# A nanobody against a Heimdallarchaeota thioredoxin-like protein

The surface this nanobody covers is a helical face and the neighbouring strands of a thioredoxin-like fold domain-containing protein from a Heimdallarchaeota archaeon. It mixes exposed hydrophobic side chains with charged ones. All structures and changes in binding described here come from computation, not measurement.

Target sequence: MKKPKVEVFSPVGVCGCSFATWIDNVWDILMKYKDYLEIESLTSDSSRAHKLGVGGQTVVINGESIPVFLLEQTLLKLLGKTLPIGDVL

Starting nanobody: EVQLVESGGGLVQAGGSLGLSCSASGLTLSLNINGWYRQAPGKQREFVARIKFSGKTEYADTVKGRFTISRDNAKNTVYLQMNSLKPEDTAVYYCSSSDLNMRDYWGQGTLVTVSS

This is the structural model for those sequences.
Amino acid sequence: MKKPKVEVFSPVGVCGCSFATWIDNVWDILMKYKDYLEIESLTSDSSRAHKLGVGGQTVVINGESIPVFLLEQTLLKLLGKTLPIGDVL
Amino acid sequence: EVQLVESGGGLVQAGGSLGLSCSASGLTLSLNINGWYRQAPGKQREFVARIKFSGKTEYADTVKGRFTISRDNAKNTVYLQMNSLKPEDTAVYYCSSSDLNMRDYWGQGTLVTVSS
Repeated sequence: MKKPKVEVFSPVGVCGCSFATWIDNVWDILMKYKDYLEIESLTSDSSRAHKLGVGGQTVVINGESIPVFLLEQTLLKLLGKTLPIGDVL
Repeated sequence: EVQLVESGGGLVQAGGSLGLSCSASGLTLSLNINGWYRQAPGKQREFVARIKFSGKTEYADTVKGRFTISRDNAKNTVYLQMNSLKPEDTAVYYCSSSDLNMRDYWGQGTLVTVSS
């Protein structure tokens, strides 16, 4: 089975507290499952961002934007067919 | 080439204090999540403290209230201030840095010995 691919899109030329807090939250979740995921960091001006039609502060799984508050449950559903919930941490 | 170099380790009596430093070259610490881990002889490496992208800090329960992580972005250095040291804190302390692609970088470690 291939690891799920998680693409994290960062803003270009935008620095601010909202991005730092957002990326902290994303990183906290992804770190729990990093051995079971393929994680790629991209910018909002990348060709991949344009192809998907997404901007910065976006997490994409299977071509869909996933808000941070749904990220962990989305990952658990993708991984739950191969891992018990309490096993990874 | 990326290098993380820890310093400040040594021998200290229980109840004492010690400050560790980690200087980085080849990467910018403020763009990463930085942390300290420790490994006592015969045990697994364990998390001690981290400072995240926002500057928010987290600590292992065993060190909370006694240890403080901080970062000086101008010096590209992360610190661990250790107070109220116990013999159980004896370990090799490793500096770590993790980027947004989950690539991990480690220092060589610095030995801290806390005598009773």

Residues are numbered sequentially along each chain, not by an antibody scheme. The binder's CDR2 lies against target Asp24 and Asp28, its CDR3 reaches toward Ile39 and Lys34, and all three of its loops meet target Trp27. Each variant is compared with the working design, the best one up to that point.

## 1. Ser54Ile

Binder Ser54, in CDR2, rests against target Ala20 and hydrogen-bonds to Asp24 through both backbone and side chain. It is through Ser54Ile that the binder is modified, and its predicted affinity falls sharply. No reliable bound structure emerges. Isoleucine probably crowds the site while removing the hydroxyl that serves Asp24, and serine stays.

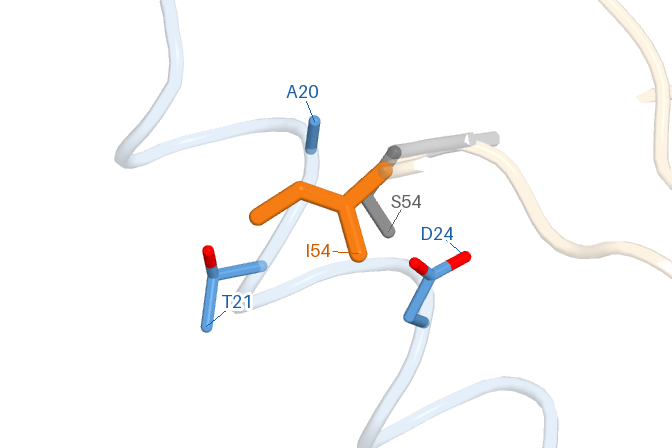
Ser54Ile beside target Ala20, Thr21 and Asp24, with the old side chain gray, the new one orange and target residues blue. Here and below, any dashes link polar atoms that lie close in one sampled model; only those that persist from model to model count as bonds in the text.

## 2. Arg50Glu

Binder Arg50, in CDR2, only grazes target Trp27 and Met31. The Arg50Glu variant is predicted to bind far worse and is dropped. Its placement on the target is uncertain, but charge offers an explanation: binder Glu58 already lies near target Asp28, and another carboxylate would add repulsion.

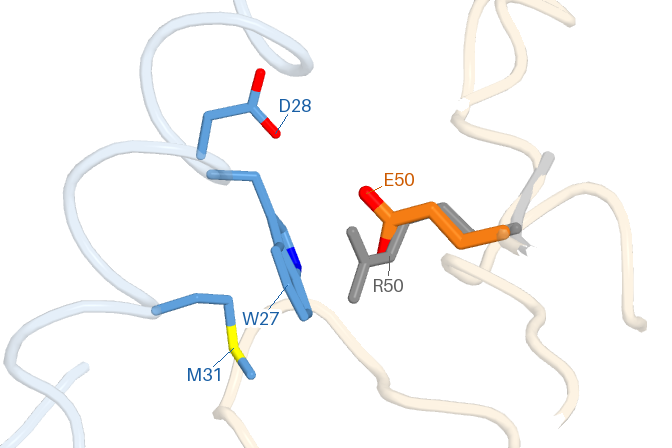
Arg50Glu with target Trp27, Asp28 and Met31.

## 3. Ser54His

Ser54His replaces the CDR2 serine that touches target Ala20 and hydrogen-bonds to Asp24. In the model, this may render the binder far less potent at binding than the working design, and no dependable complex forms. Histidine can donate hydrogen bonds yet fares like isoleucine, suggesting that the site needs a small residue. Serine remains.

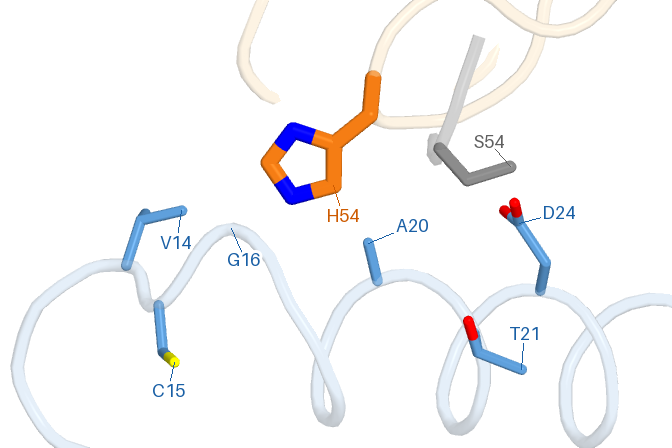
Ser54His near target Cys15, Ala20, Thr21 and Asp24.

## 4. Lys52His

Binder Lys52, in CDR2, lies along target Asp24 and Asp28 and forms a salt bridge with the latter. With Lys52His, computed affinity drops steeply, and the binder cannot be placed with confidence. Histidine is shorter and mostly uncharged at neutral pH, so it probably cannot complement this acidic pair. Lysine is retained.

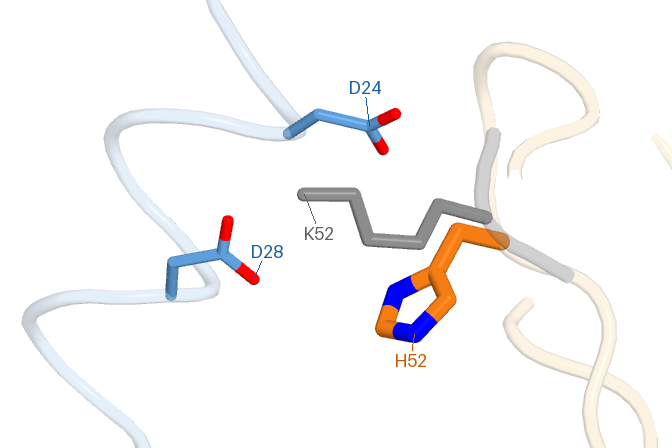
Lys52His with target Asp24 and Asp28.

## 5. Leu100Ala

Binder Leu100, in CDR3, leans on target Ile23. The Leu100Ala variant is expected to bind worse and is set aside. Alanine loses Ile23 and merely brushes Ile39 and Ser41, so a methyl group seems too short to cover this hydrophobic spot.

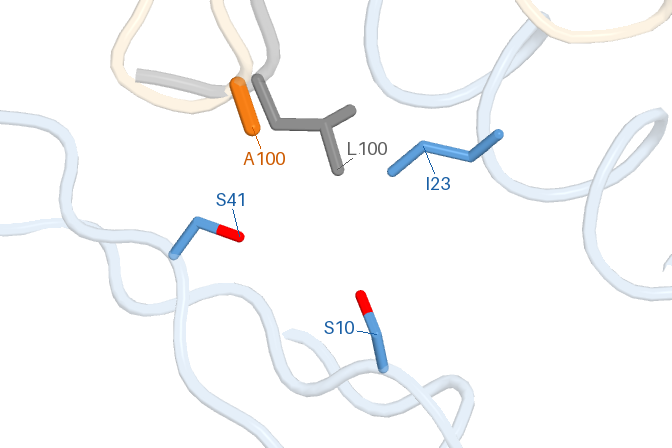
Leu100Ala with target Ser10, Ile23 and Ser41.

## 6. Leu100Phe

Leu100Phe puts an aromatic ring in place of the leucine that meets target Ile23. The prediction is that this may leave the binder less potent at binding. Phenylalanine still touches Ile23, so the contacts do not explain the loss. Leucine, which stays, may simply fit better than either a smaller or a larger residue.

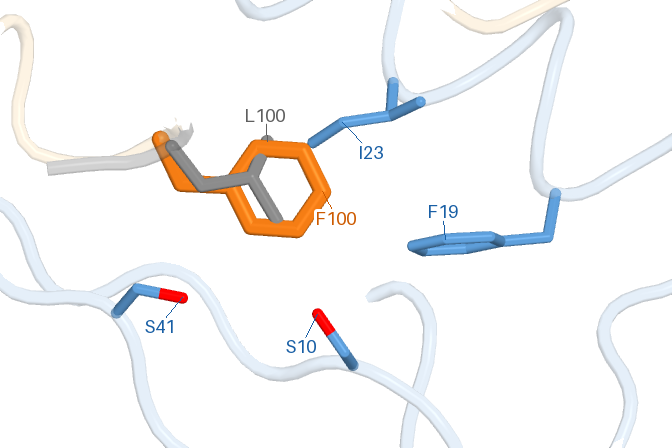
Leu100Phe with target Ser10, Phe19, Ile23 and Ser41.

## 7. Phe53Pro

Binder Phe53, in CDR2, covers target Ile23, Asp24 and Trp27, and its backbone hydrogen-bonds to Asp24. When Phe53Pro is introduced, predicted affinity falls, with no trustworthy bound arrangement. Losing the aromatic surface is a likely cause, and proline also lacks a backbone NH to offer an aspartate. The change is not kept.

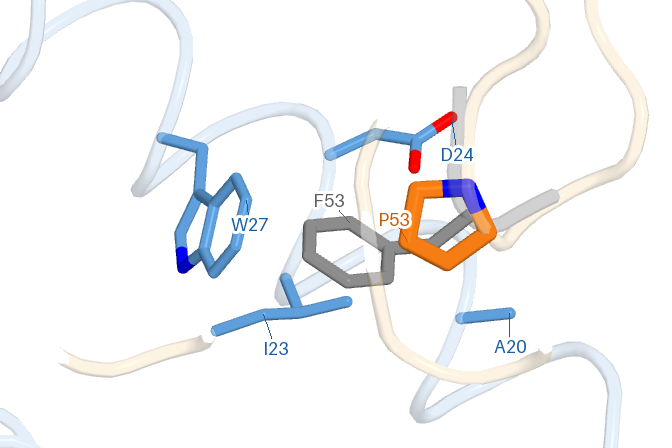
Phe53Pro with target Ala20, Ile23, Asp24 and Trp27.

## 8. Thr28Ile

Binder Thr28, in CDR1, makes no lasting contact with the target. The Thr28Ile variant is modelled as binding about as well. Isoleucine also stays clear of the target, so its extra hydrophobic surface presumably has nothing to meet. Threonine remains.

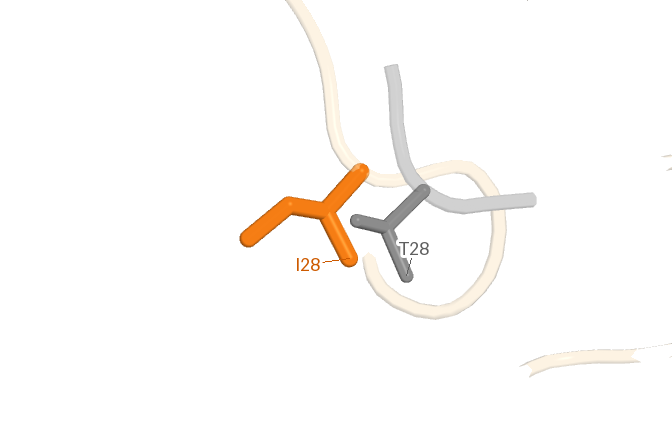
Thr28Ile, with no target residue close enough to be drawn.

## 9. Met102Phe

Binder Met102, in CDR3, sits among target Trp27, Leu30, Met31 and Ile39. By the computation, Met102Phe may make the binder more potent at binding. Phenylalanine keeps those partners and also reaches Val8 and Ile23. A broad, rigid ring probably fills this hydrophobic pocket between helix and strands more completely than flexible methionine. Phe102 enters the working design.

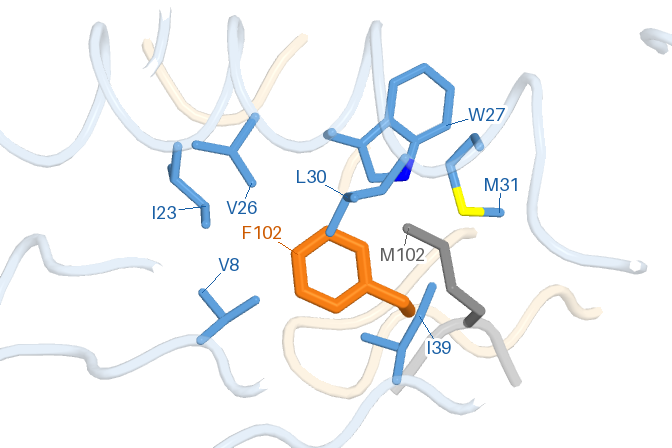
Met102Phe among target Val8, Ile23, Val26, Trp27, Leu30, Met31 and Ile39.

## 10. Asp104Glu

Binder Asp104, in CDR3, forms a salt bridge with target Lys34. The binder is modified through Asp104Glu, and its predicted affinity holds steady. The longer glutamate preserves the bridge and adds contact with Met31, apparently too little to matter in this setting. The working design keeps aspartate.

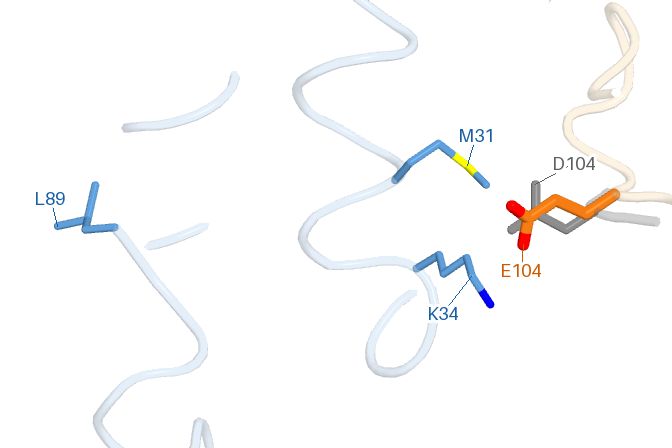
Asp104Glu with target Met31, Lys34 and Leu89.

## 11. Ser98Gly

Binder Ser98, in CDR3, presses against target Trp27. The Ser98Gly variant is predicted to bind better. Glycine scarcely touches Trp27, but binder Arg50 gains a salt bridge with target Asp28, and binder Asp104 now meets target Met31. Removing the side chain may let the binder settle more comfortably around the tryptophan. Gly98 joins Phe102 in the working design.

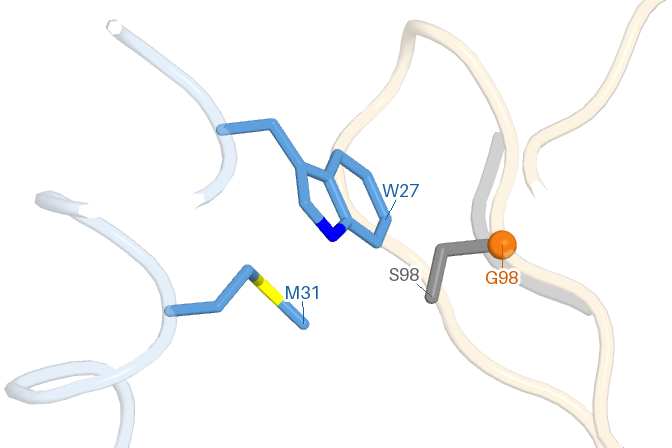
Ser98Gly with target Trp27 and Met31.

## 12. Phe53Ser

Phe53Ser removes the CDR2 ring that spans target Ile23, Asp24 and Trp27. It may, as modelled, render the binder much less potent at binding, and no convincing complex is found. Serine keeps the backbone NH that proline lacks, so the two results together point to the ring itself as important. Phenylalanine stays.

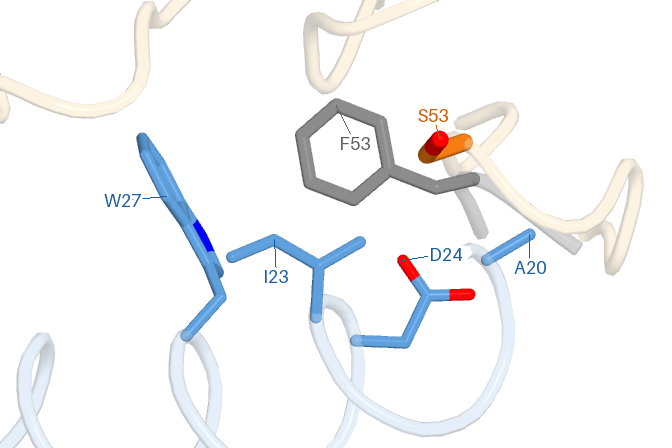
Phe53Ser with target Ala20, Ile23, Asp24 and Trp27.

## 13. Asp104Tyr

Binder Asp104 now touches target Met31 as well as pairing with Lys34. With Asp104Tyr, computed affinity is about unchanged. Tyrosine gives up both contacts and lies against Trp27. Elsewhere, binder Leu100 gains target Phe19, while binder Phe102 loses a contact it has been making with target Val26. The new packing may offset the losses, which suggests that the salt bridge is replaceable. The change is not carried forward.

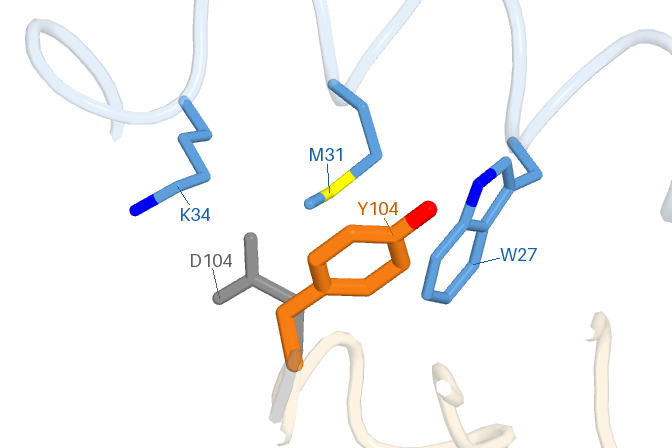
Asp104Tyr with target Trp27, Met31 and Lys34.

## 14. Gly98Lys

Binder Gly98 makes only glancing contact with target Trp27. The Gly98Lys variant is expected to bind far worse and is dropped. Lysine lies against Trp27, and the CDR3 contacts shift: Leu100 gains target Trp27 but loses a backbone hydrogen bond to Ser41, Asn101 engages Ser41, and Phe102 loses Val8. Binder Arg50 also loses its bridge to target Asp28. The long side chain probably pushes the loop out of position.

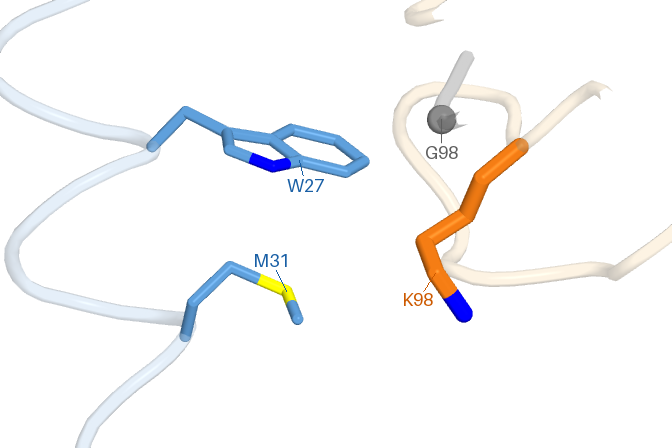
Gly98Lys with target Trp27 and Met31.

## 15. Gly98Ala

Gly98Ala adds just a methyl group where the binder skims target Trp27. In the prediction, this may leave the binder far less potent at binding. Alanine presses on Trp27, while binder Arg50 loses its bridge to target Asp28, Phe53 its packing against Asp24, and Phe102 its contact with Val26. Serine, lysine and alanine all trail glycine, suggesting that there is little room here or that the loop needs glycine's backbone freedom. Glycine stays.

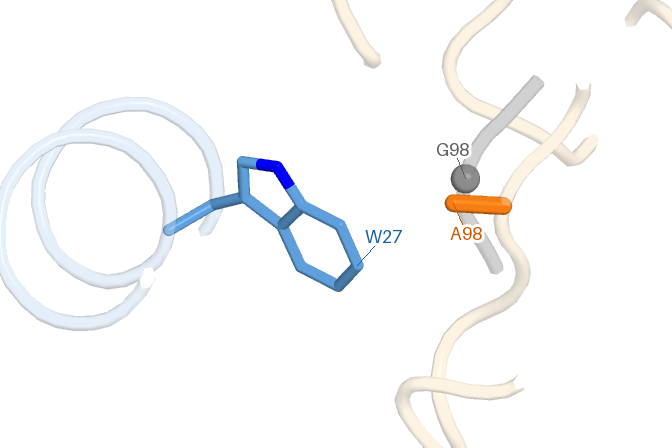
Gly98Ala with target Trp27.

## 16. Arg103Ile

Binder Arg103 is in CDR3 but has no persistent target contact. After Arg103Ile, predicted affinity stays level. Isoleucine finds no partner either, so this side chain probably contributes little to the interface, although both its neighbours take part. Arginine is retained.

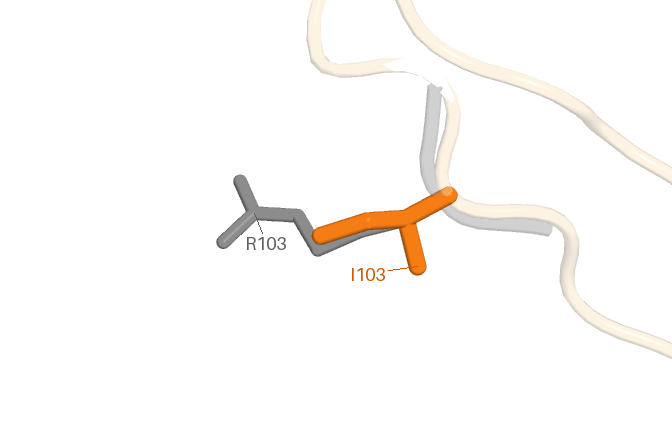
Arg103Ile, with no target residue near enough to appear.

## 17. Asp104Glu

Binder Asp104 touches target Met31 and bridges to Lys34, in a loop that now carries Gly98. Here the Asp104Glu variant is predicted to bind better, and it is kept. Glutamate holds both contacts and also reaches Trp27. Binder Leu100 gains target Phe19, while binder Arg50 loses its bridge to target Asp28, so that bridge appears dispensable. The same change is neutral alongside Ser98, which suggests that glycine lets the loop make use of glutamate's extra length.

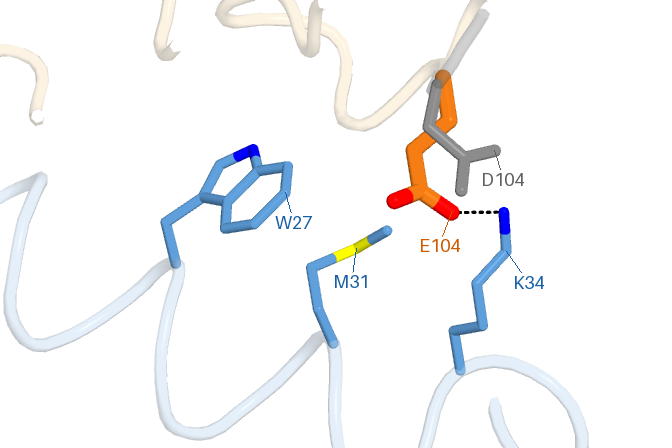
Asp104Glu with target Trp27, Met31 and Lys34.

## The resulting design

The best design overall carries Ser98Gly, Met102Phe and Asp104Glu, all in CDR3. It is predicted to bind far better than the starting nanobody, with moderate confidence in the modelled interface.

Final sequence: EVQLVESGGGLVQAGGSLGLSCSASGLTLSLNINGWYRQAPGKQREFVARIKFSGKTEYADTVKGRFTISRDNAKNTVYLQMNSLKPEDTAVYYCSSGDLNFREYWGQGTLVTVSS

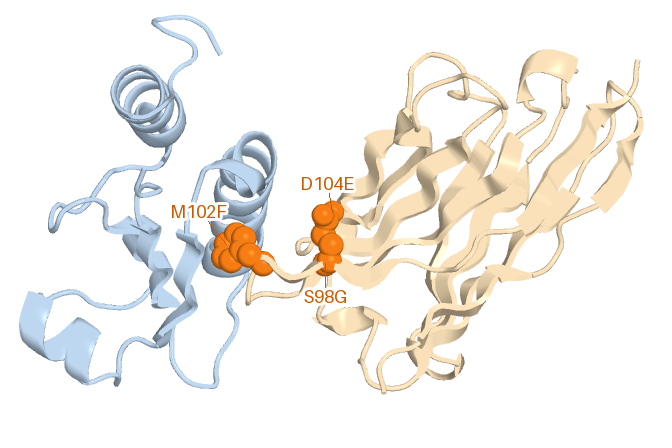
The whole final complex, with the target pale blue, the binder pale orange and side chains that differ from the start as orange spheres.

## What this target wants

The predictions favor a binder that surrounds target Trp27 without crowding it. Binder Ile33, Phe53, Phe102 and Glu104 all touch that residue, the backbone of Asp99 hydrogen-bonds to it, and glycine at 98 appears to leave it room.

In CDR3, they favor phenylalanine at 102 for the pocket lined by target Val8, Trp27, Leu30, Met31 and Ile39, and a medium-sized leucine at 100 against Phe19 and Ile23. Binder Asn101 and the Leu100 backbone hydrogen-bond to target Ser41. Position 104 is more tolerant, but with Gly98 present it does best as glutamate, which combines packing with a salt bridge to target Lys34.

In CDR2, the acidic pair of target Asp24 and Asp28 is best served by positive residues at 50 and 52 and a small hydrogen-bonding serine at 54, with the ring of Phe53 covering the adjacent hydrophobic surface. The predictions argue against negative charge at 50, loss of the lysine at 52 or the ring at 53, bulk at 54, a smaller or larger residue at 100, and even a small side chain at 98. Isoleucine at binder positions 28 or 103, out of contact with the target, brings no predicted gain.